User: The target is a transcriptional repressor from Chloroflexota.

Target sequence: MTINPLTTLPMLPDTDQDAVIMRAFHAAGHRITAPRLALLNILREQGGFLNVDTLYQIAAARGENLSLATVYRTLLLFKQMNLVEGRLVGDDQSREEYRFRSVRDFYTLTCKRCGAIVPVEPDIVEAFRQEVTETLGVTVLTAHSCFIGYCAACTAAMAAEE

Starting binder: QELSEEEEEELEQLRRYLQIFAPFFEENKASPEEIEFFKRDFARDVADAKEDGEDIEEAFEPFFQFLKFLYGNGGKGLLRRRLRRLQ

Structure prediction before any mutation:
């Protein structure tokens, strides 16, 4: 298996994540409150998927006086705002788990000859996102794309075969 | 006796809680202990939403989804654990 693990791409720095959070709350018209930030920070720190009970218990251990219903409602809010992604454990929605969306936008190239997956530099992806925003006057929330072509090695090999 | 505007609002929200959720509790045969637990949990959730500046009418549907979660297959262990803490 020659999978390039896209899950190893660099996470956004904390200051960039703060900007994403601020933008999401302002766009949705919701206030950033200390309890909401505390729950987001638990999700950011844990890095993986949590169920609602685990999040509630960590928050309680940190001194947050939130009801279980409030934690659940807040997770639904974060999911609606694209700050958090959910996954189902099995086929039952009552077993959903949640994690903070921290993976940077990325583009890849898939080599038609050898199958290698070549990541595009994150700064290139961000520049493209910004250019789309500026030229079209739109708001881009996420960007993800795949190029099809030939990797550097295959390109060189093909040139030598001529 | 006269009630403050805040006390009148709280009574109205309790009436709405009972009106909306009582059929769910009856259908799922919730015990009086469960109903009292959720009454307190909902009151705290509404207070949290009010402090957050949210429209408190928007707390009812997420709370209904929360109840469906707890009475579903994946939530019953959690429900039992929370009720045990009340004793």
């Amino acid at each position: 298996m020659t999978i390039n693990p896209l899950t190893t791409l660099p996470m956004l720095p904390d200051t960039d994540q703060d900007a994403v959070i601020m933008r999401a709350f302002h766009a949705a018209g919701h206030r950033i409150t200390a309890p909401r930030l505390a729950l987001l920070n638990i999700l950011r720190e844990q890095g993986g998927f949590l169920n609602v009970d685990t999040l509630y218990q960590i928050a309680a251990a940190r001194g947050e006086n939130l009801s279980l219903a409030t934690v659940y409602r807040t997770l639904l809010l974060f999911k609606q705002m694209n700050l958090v992604e959910g996954r189902l454990v099995g086929d039952d929605q009552s077993r959903e788990e949640y994690r903070f969306r921290s993976v940077r936008d990325f583009y890849t190239l898939t080599c038609k000859r050898c199958g290698a997956i070549v990541p595009v530099e994150p700064d290139i992806v961000e520049a493209f996102r910004q250019e789309v925003t500026e030229t079209l006057g739109v708001t881009v929330l996420t960007a993800h794309s795949c190029f099809i072509g030939y990797c550097a090695a295959c390109t060189a090999a093909m040139a030598a075969e001529e | 006796q006269e009630l403050s505007e805040e006390e009148e609002e709280e009574l109205e929200q309790l009436r709405r809680y009972l009106q909306i959720f009582a059929p769910f509790f009856e259908e799922n045969k919730a015990s009086p202990e469960e109903i009292e637990f959720f009454k307190r949990d909902f009151a705290r959730d509404v207070a949290d939403a009010k402090e957050d500046g949210e429209d408190i009418e928007e707390a009812f549907e997420p709370f209904f989804q929360f109840l469906k979660f707890l009475y579903g297959n994946g939530g019953k262990g959690l429900l039992r654990r929370r009720l045990r803490r009340l004793q």

Advisor: The structures and binding outcomes here all come from computational prediction, not measurement.

User: The first mutant combines D41E and A49W in binder helix 2. Asp41 hydrogen-bonds to the backbone of target Ala69, and Ala49 only grazes target Arg73. What's the likely effect?

Advisor: Likely a gain in binding, so this becomes the working design. Glu41 hydrogen-bonds to the backbone of both target Leu68 and Ala69, and Trp49 rests against Arg73. The longer acid may better reach the exposed amides that begin this target helix, though either mutation could be responsible.

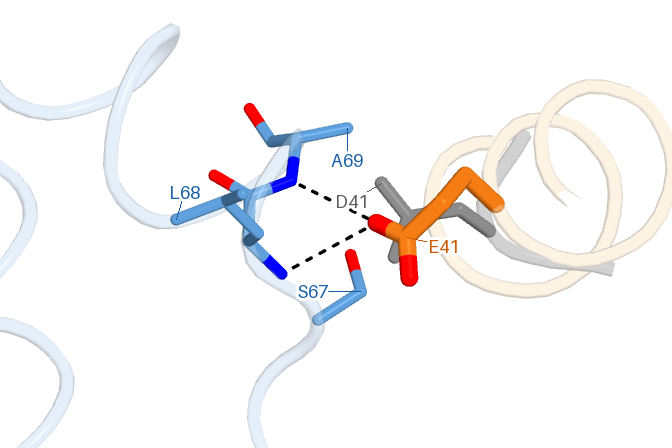
D41E beside target Ser67, Leu68 and Ala69, with the old side chain gray, the new one orange and target residues blue. The close-ups each come from a single predicted structure, whose polar contacts are dashed; the text follows the consensus of the predictions, so the two can differ.

User: Take N73E, L78G and R81I. The binder's loop residue Asn73 has a backbone hydrogen bond with target Ser94. In helix 4, Leu78 contacts target Asp53 and Leu68, and Arg81 forms a salt bridge with Asp53. Is this a stronger or weaker candidate?

Advisor: Much weaker, the predictions suggest. None of the replacements keeps a steady target contact. Losing both nonpolar packing and a charge pair probably loosens helix 4, but the mutations' shares can't be separated.

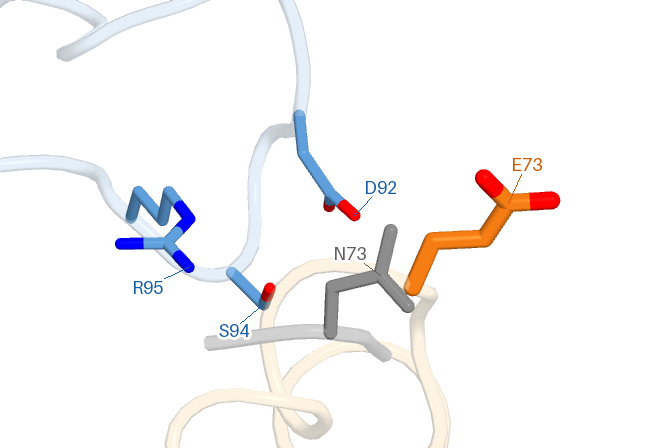
N73E with target Asp92, Ser94 and Arg95.

User: Gln65, in binder helix 3, lies against target Leu76. With Q65P, would the binder hold on more firmly?

Advisor: No, less firmly, as modelled. Pro65 only brushes target Tyr72 and Leu76. Proline has less reach and lacks the amide hydrogen a helix needs, and either could explain the loss.

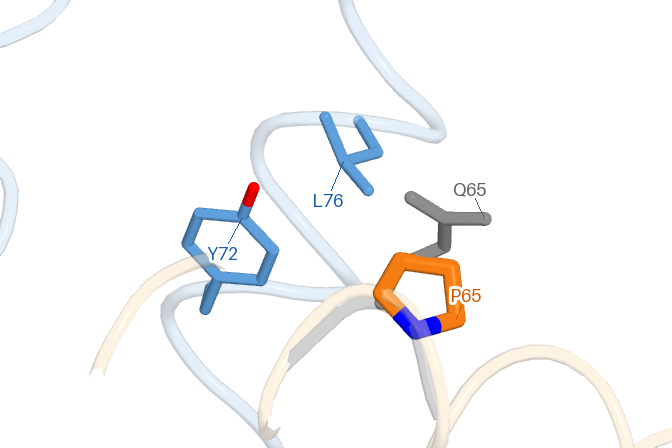
Q65P near target Tyr72 and Leu76.

User: Binder Asp48 hydrogen-bonds to target Thr70, loop residue Glu54 bonds with target His30 and Arg36, and Phe69 in helix 3 contacts target Val52, Tyr72 and Ser94. What do D48Y, E54G and F69Y do together?

Advisor: Likely no real change in binding, and the working design stays. Tyr48 meets target Pro35, Leu66 and Thr70 and hydrogen-bonds to Arg36, while Gly54 disengages. Tyr69 keeps Val52 and Tyr72, but the binder's contacts with Ser94 go. Gains and losses may cancel.

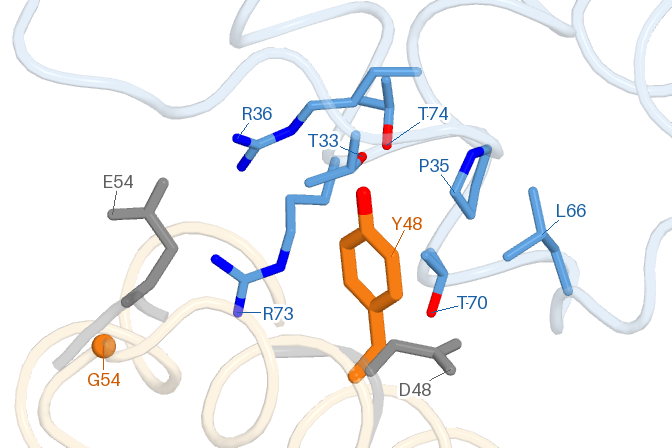
D48Y and E54G with target residues including Pro35, Arg36, Leu66 and Thr70.

User: Would F69R alone, replacing that ring against target Val52, Tyr72 and Ser94, make a stronger or weaker candidate?

Advisor: Far weaker, by prediction. Arg69 retains only Tyr72, the binder shifts, and its loop loses the backbone hydrogen bonds with Ser94. This largely nonpolar patch probably suits a ring better than a flexible, charged chain.

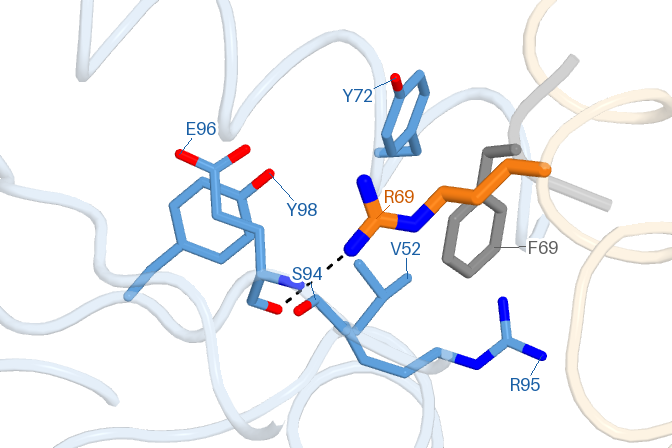
F69R among target residues including Val52, Tyr72 and Ser94.

User: Binder Glu41 bonds to the backbone of target Leu68 and Ala69. Would E41R give a firmer hold?

Advisor: No, a far looser one is expected, and the mutant can't be placed reliably on the target. Backbone amides donate hydrogen bonds and the start of a helix is partly positive, so the site plausibly welcomes Asp or Glu and rejects Arg.

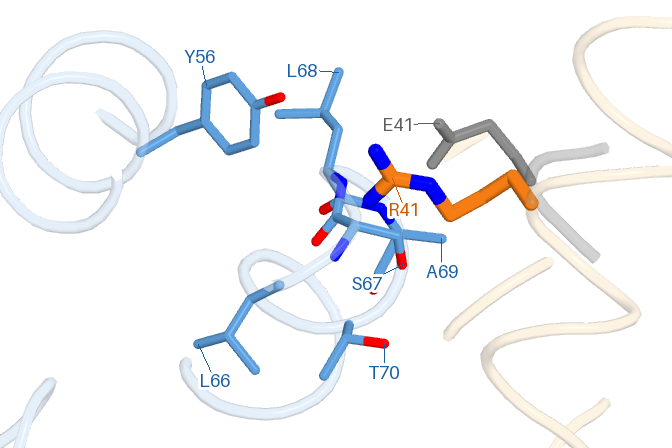
E41R overlaid on the working design's pose, near target Ser67, Leu68, Ala69 and Thr70.

User: Arg82, in binder helix 4, leans on target Tyr56. What should we expect from R82K?

Advisor: Likely a gain in binding, and this mutant is the new working design. Lys82 hydrogen-bonds to Tyr56. It keeps the positive charge, and its compact amine may be better placed for that bond.

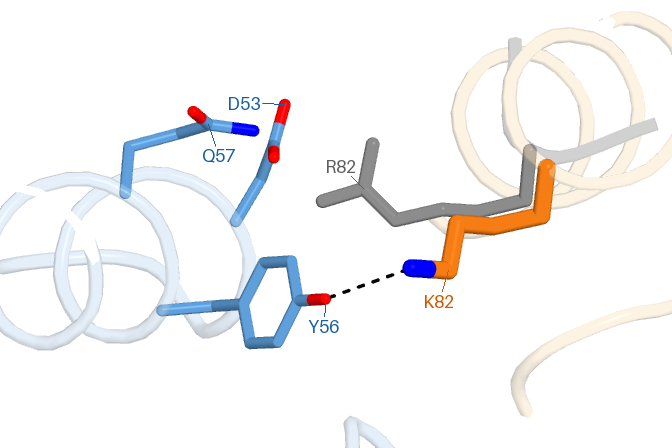
R82K with target Asp53, Tyr56 and Gln57.

User: Consider E54D, P62D and F69M. Binder Glu54 engages target His30 and Arg36, Pro62 in helix 3 sits against target Arg73, and Phe69 touches target Val52, Tyr72 and Ser94. Stronger or weaker?

Advisor: Much weaker, it seems from the model. Asp54 keeps the Arg36 salt bridge but loses His30, while Asp62 and Met69 keep their predecessors' partners. Binder Asp52 also loses a salt bridge with target Arg73. The shorter acid, the missing proline or the missing ring could each contribute.

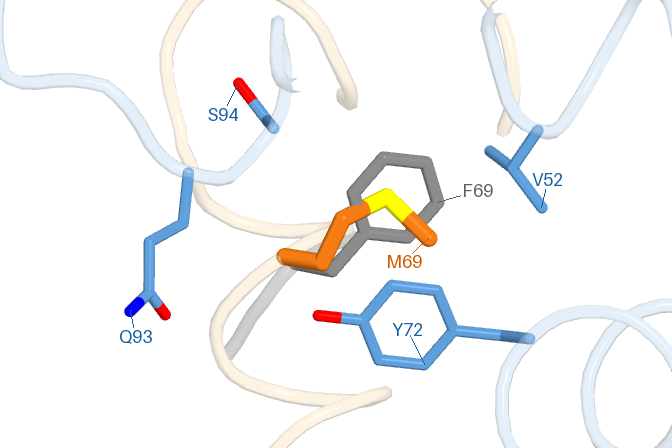
F69M with target Val52, Tyr72, Gln93 and Ser94.

User: Binder Trp49 and Pro62 both rest against target Arg73. With W49A and P62D, would the grip be firmer?

Advisor: No, it is predicted to be far less firm. Ala49 hardly reaches Arg73, and Asp62 touches Arg73 and target Leu76 without forming a salt bridge. Binder Asp52 again loses its bridge to Arg73, so the charge pairing there may be disturbed.

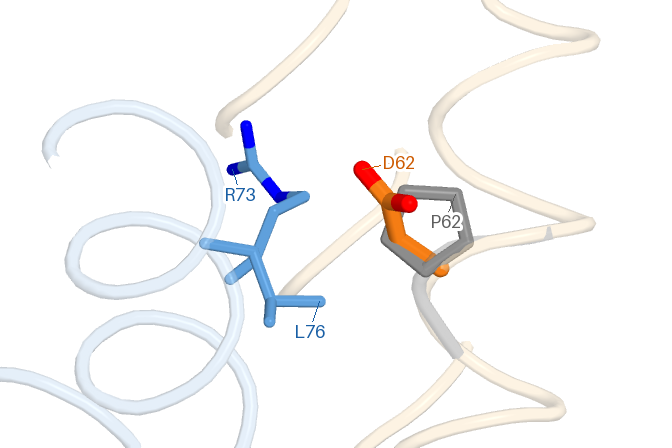
P62D beside target Arg73 and Leu76.

User: What's the likely effect of W49A with D52E and Q65K? Binder Trp49 contacts target Arg73, and Gln65 target Leu76. Asp52, in helix 2, forms salt bridges with target Arg36 and Arg73, touches Thr33 and has a backbone hydrogen bond with Arg31.

Advisor: Likely a gain in binding, and all three mutations enter the working design. Glu52 lets go of Thr33 but keeps the bonds to the arginines, and Lys65 still lies against Leu76. Ala49 makes little contact, while binder Asp45 now nestles against Arg73. The longer acid may span the arginines more comfortably, although no mutation is isolated. Tryptophan at 49 appears dispensable here.

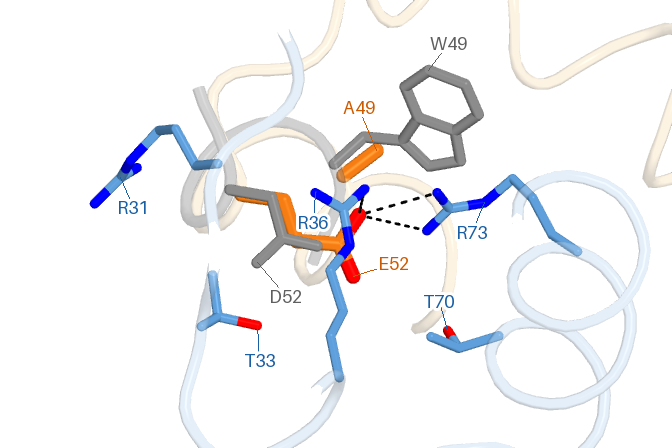
D52E and W49A with target Arg31, Thr33, Arg36, Thr70 and Arg73.

User: Binder Glu51, in helix 2, has a backbone hydrogen bond with target Arg31, and Pro62 contacts target Arg73. Do E51A and P62D make a stronger or weaker candidate?

Advisor: Far weaker, according to the prediction. Ala51 loses that bond, and Asp62 still touches Arg73, but binder Asp45 no longer packs against it. Every mutant with P62D so far does badly, which casts suspicion on it, though it never appears alone. A rigid, uncharged proline may suit this spot better than another acid.

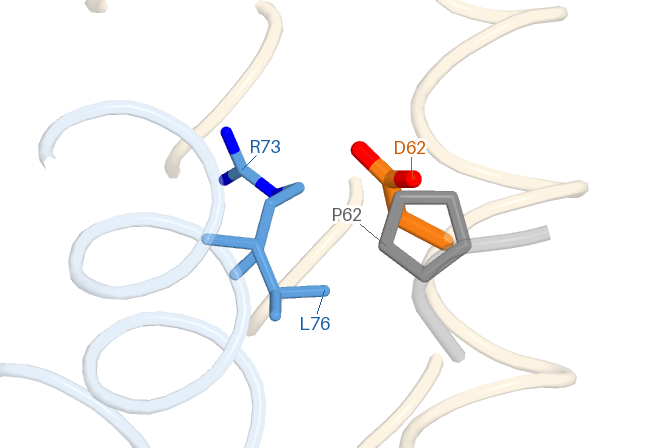
P62D with target Arg73 and Leu76.

User: Gln19, in binder helix 1, has no lasting contact with the target. Would Q19P tighten the hold?

Advisor: No, the computed hold is far weaker, with no dependable docking position. Contacts don't explain this. Proline may break helix 1 and unsettle the fold that supports the interface.

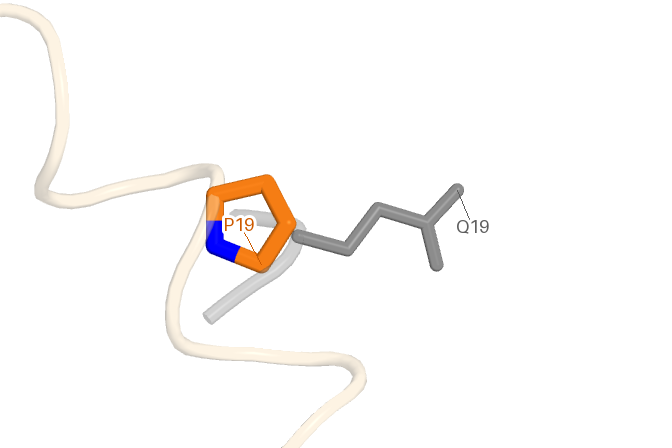
Q19P overlaid on the working design's pose, with no target residue near enough to show.

User: And Q19P together with G72S? Binder Gln19 is away from the target, and loop residue Gly72 just skims target Ser94.

Advisor: Likely a large loss in binding, again with the placement uncertain. Q19P does that by itself, so this says little about Ser72.

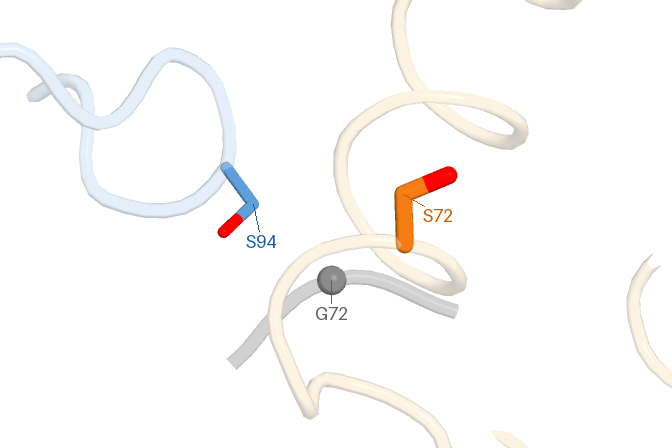
G72S overlaid on the working design's pose, near target Ser94.

User: Binder Arg44 in helix 2 touches target Ser67, Phe63 in helix 3 touches target Ala69, and Lys82 hydrogen-bonds to target Tyr56. Is a mutant with R44L, F63I and K82L stronger or weaker?

Advisor: Much weaker, it is predicted, and no trustworthy binding mode emerges. Leucine can't make the Tyr56 hydrogen bond, and isoleucine may fill the ring's space poorly, but with three helices altered the cause is unclear.

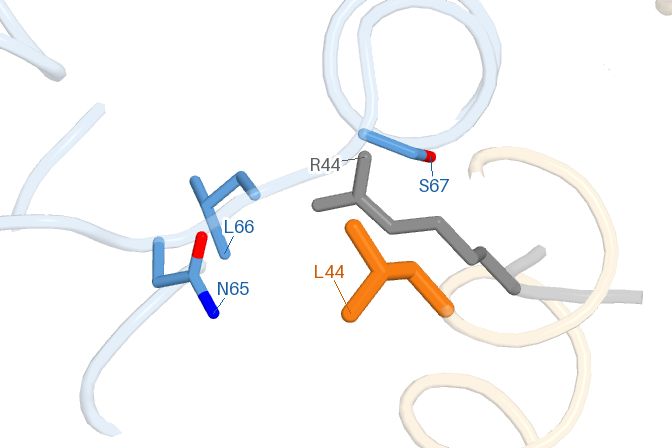
R44L near target Asn65, Leu66 and Ser67.

User: Binder Glu41 bonds to the backbone of target Leu68 and Ala69. Asp45, a turn along, hydrogen-bonds to target Thr70 and forms a salt bridge with Arg73. Would E41M and D45H hold more firmly?

Advisor: No, far less firmly in the model. Met41 still touches Ala69, and His45 touches Ala69 and Arg73, but their hydrogen bonds and the salt bridge are gone. Mere contact apparently can't replace these acids, though their separate costs are unknown.

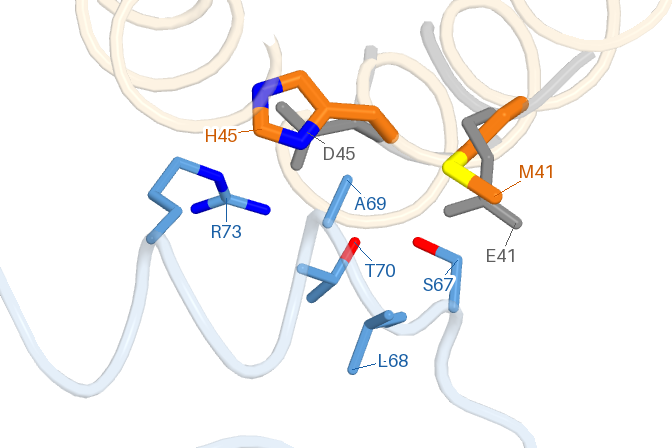
D45H and E41M with target Ser67, Leu68, Ala69, Thr70 and Arg73.

User: Which design comes out best, and what does this target want?

Advisor: The best carries D41E, D52E, Q65K and R82K, with position 49 back at alanine. Its modelled interface is confident, and it is predicted to bind far better than the starting design.

Final binder: QELSEEEEEELEQLRRYLQIFAPFFEENKASPEEIEFFKREFARDVADAKEEGEDIEEAFEPFFKFLKFLYGNGGKGLLRRKLRRLQ

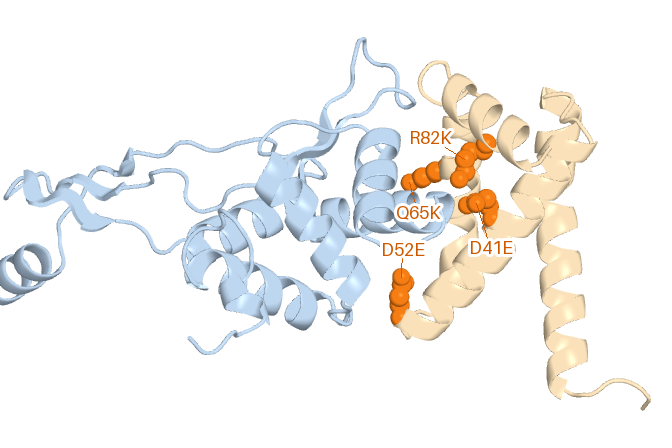
The final complex, with the target pale blue, the binder pale orange and side chains that differ from the start as orange spheres.

The predictions favor an acidic face on binder helix 2: Glu41 at the backbone of target Leu68 and Ala69, Asp45 at Thr70 and Arg73, and Glu52 between Arg36 and Arg73. Binder Asp48 and Glu54 add polar contacts, but seem replaceable in at least one combination.

On helix 3, they favor keeping Pro62 against target Arg73, Phe63 and Phe66 around target Ala69, a long side chain at 65 against Leu76, and an aromatic ring at 69 against Val52 and Tyr72. On helix 4, they favor Lys82 for target Tyr56, with Leu78 and Arg81 retained near Asp53.

They argue against arginine at binder positions 41 or 69 and proline at 19 or 65. Less certainly, since these changes come only in combinations, they also disfavor aspartate at 62, losing the acids at 41 and 45, and stripping helix 4 of its contacts.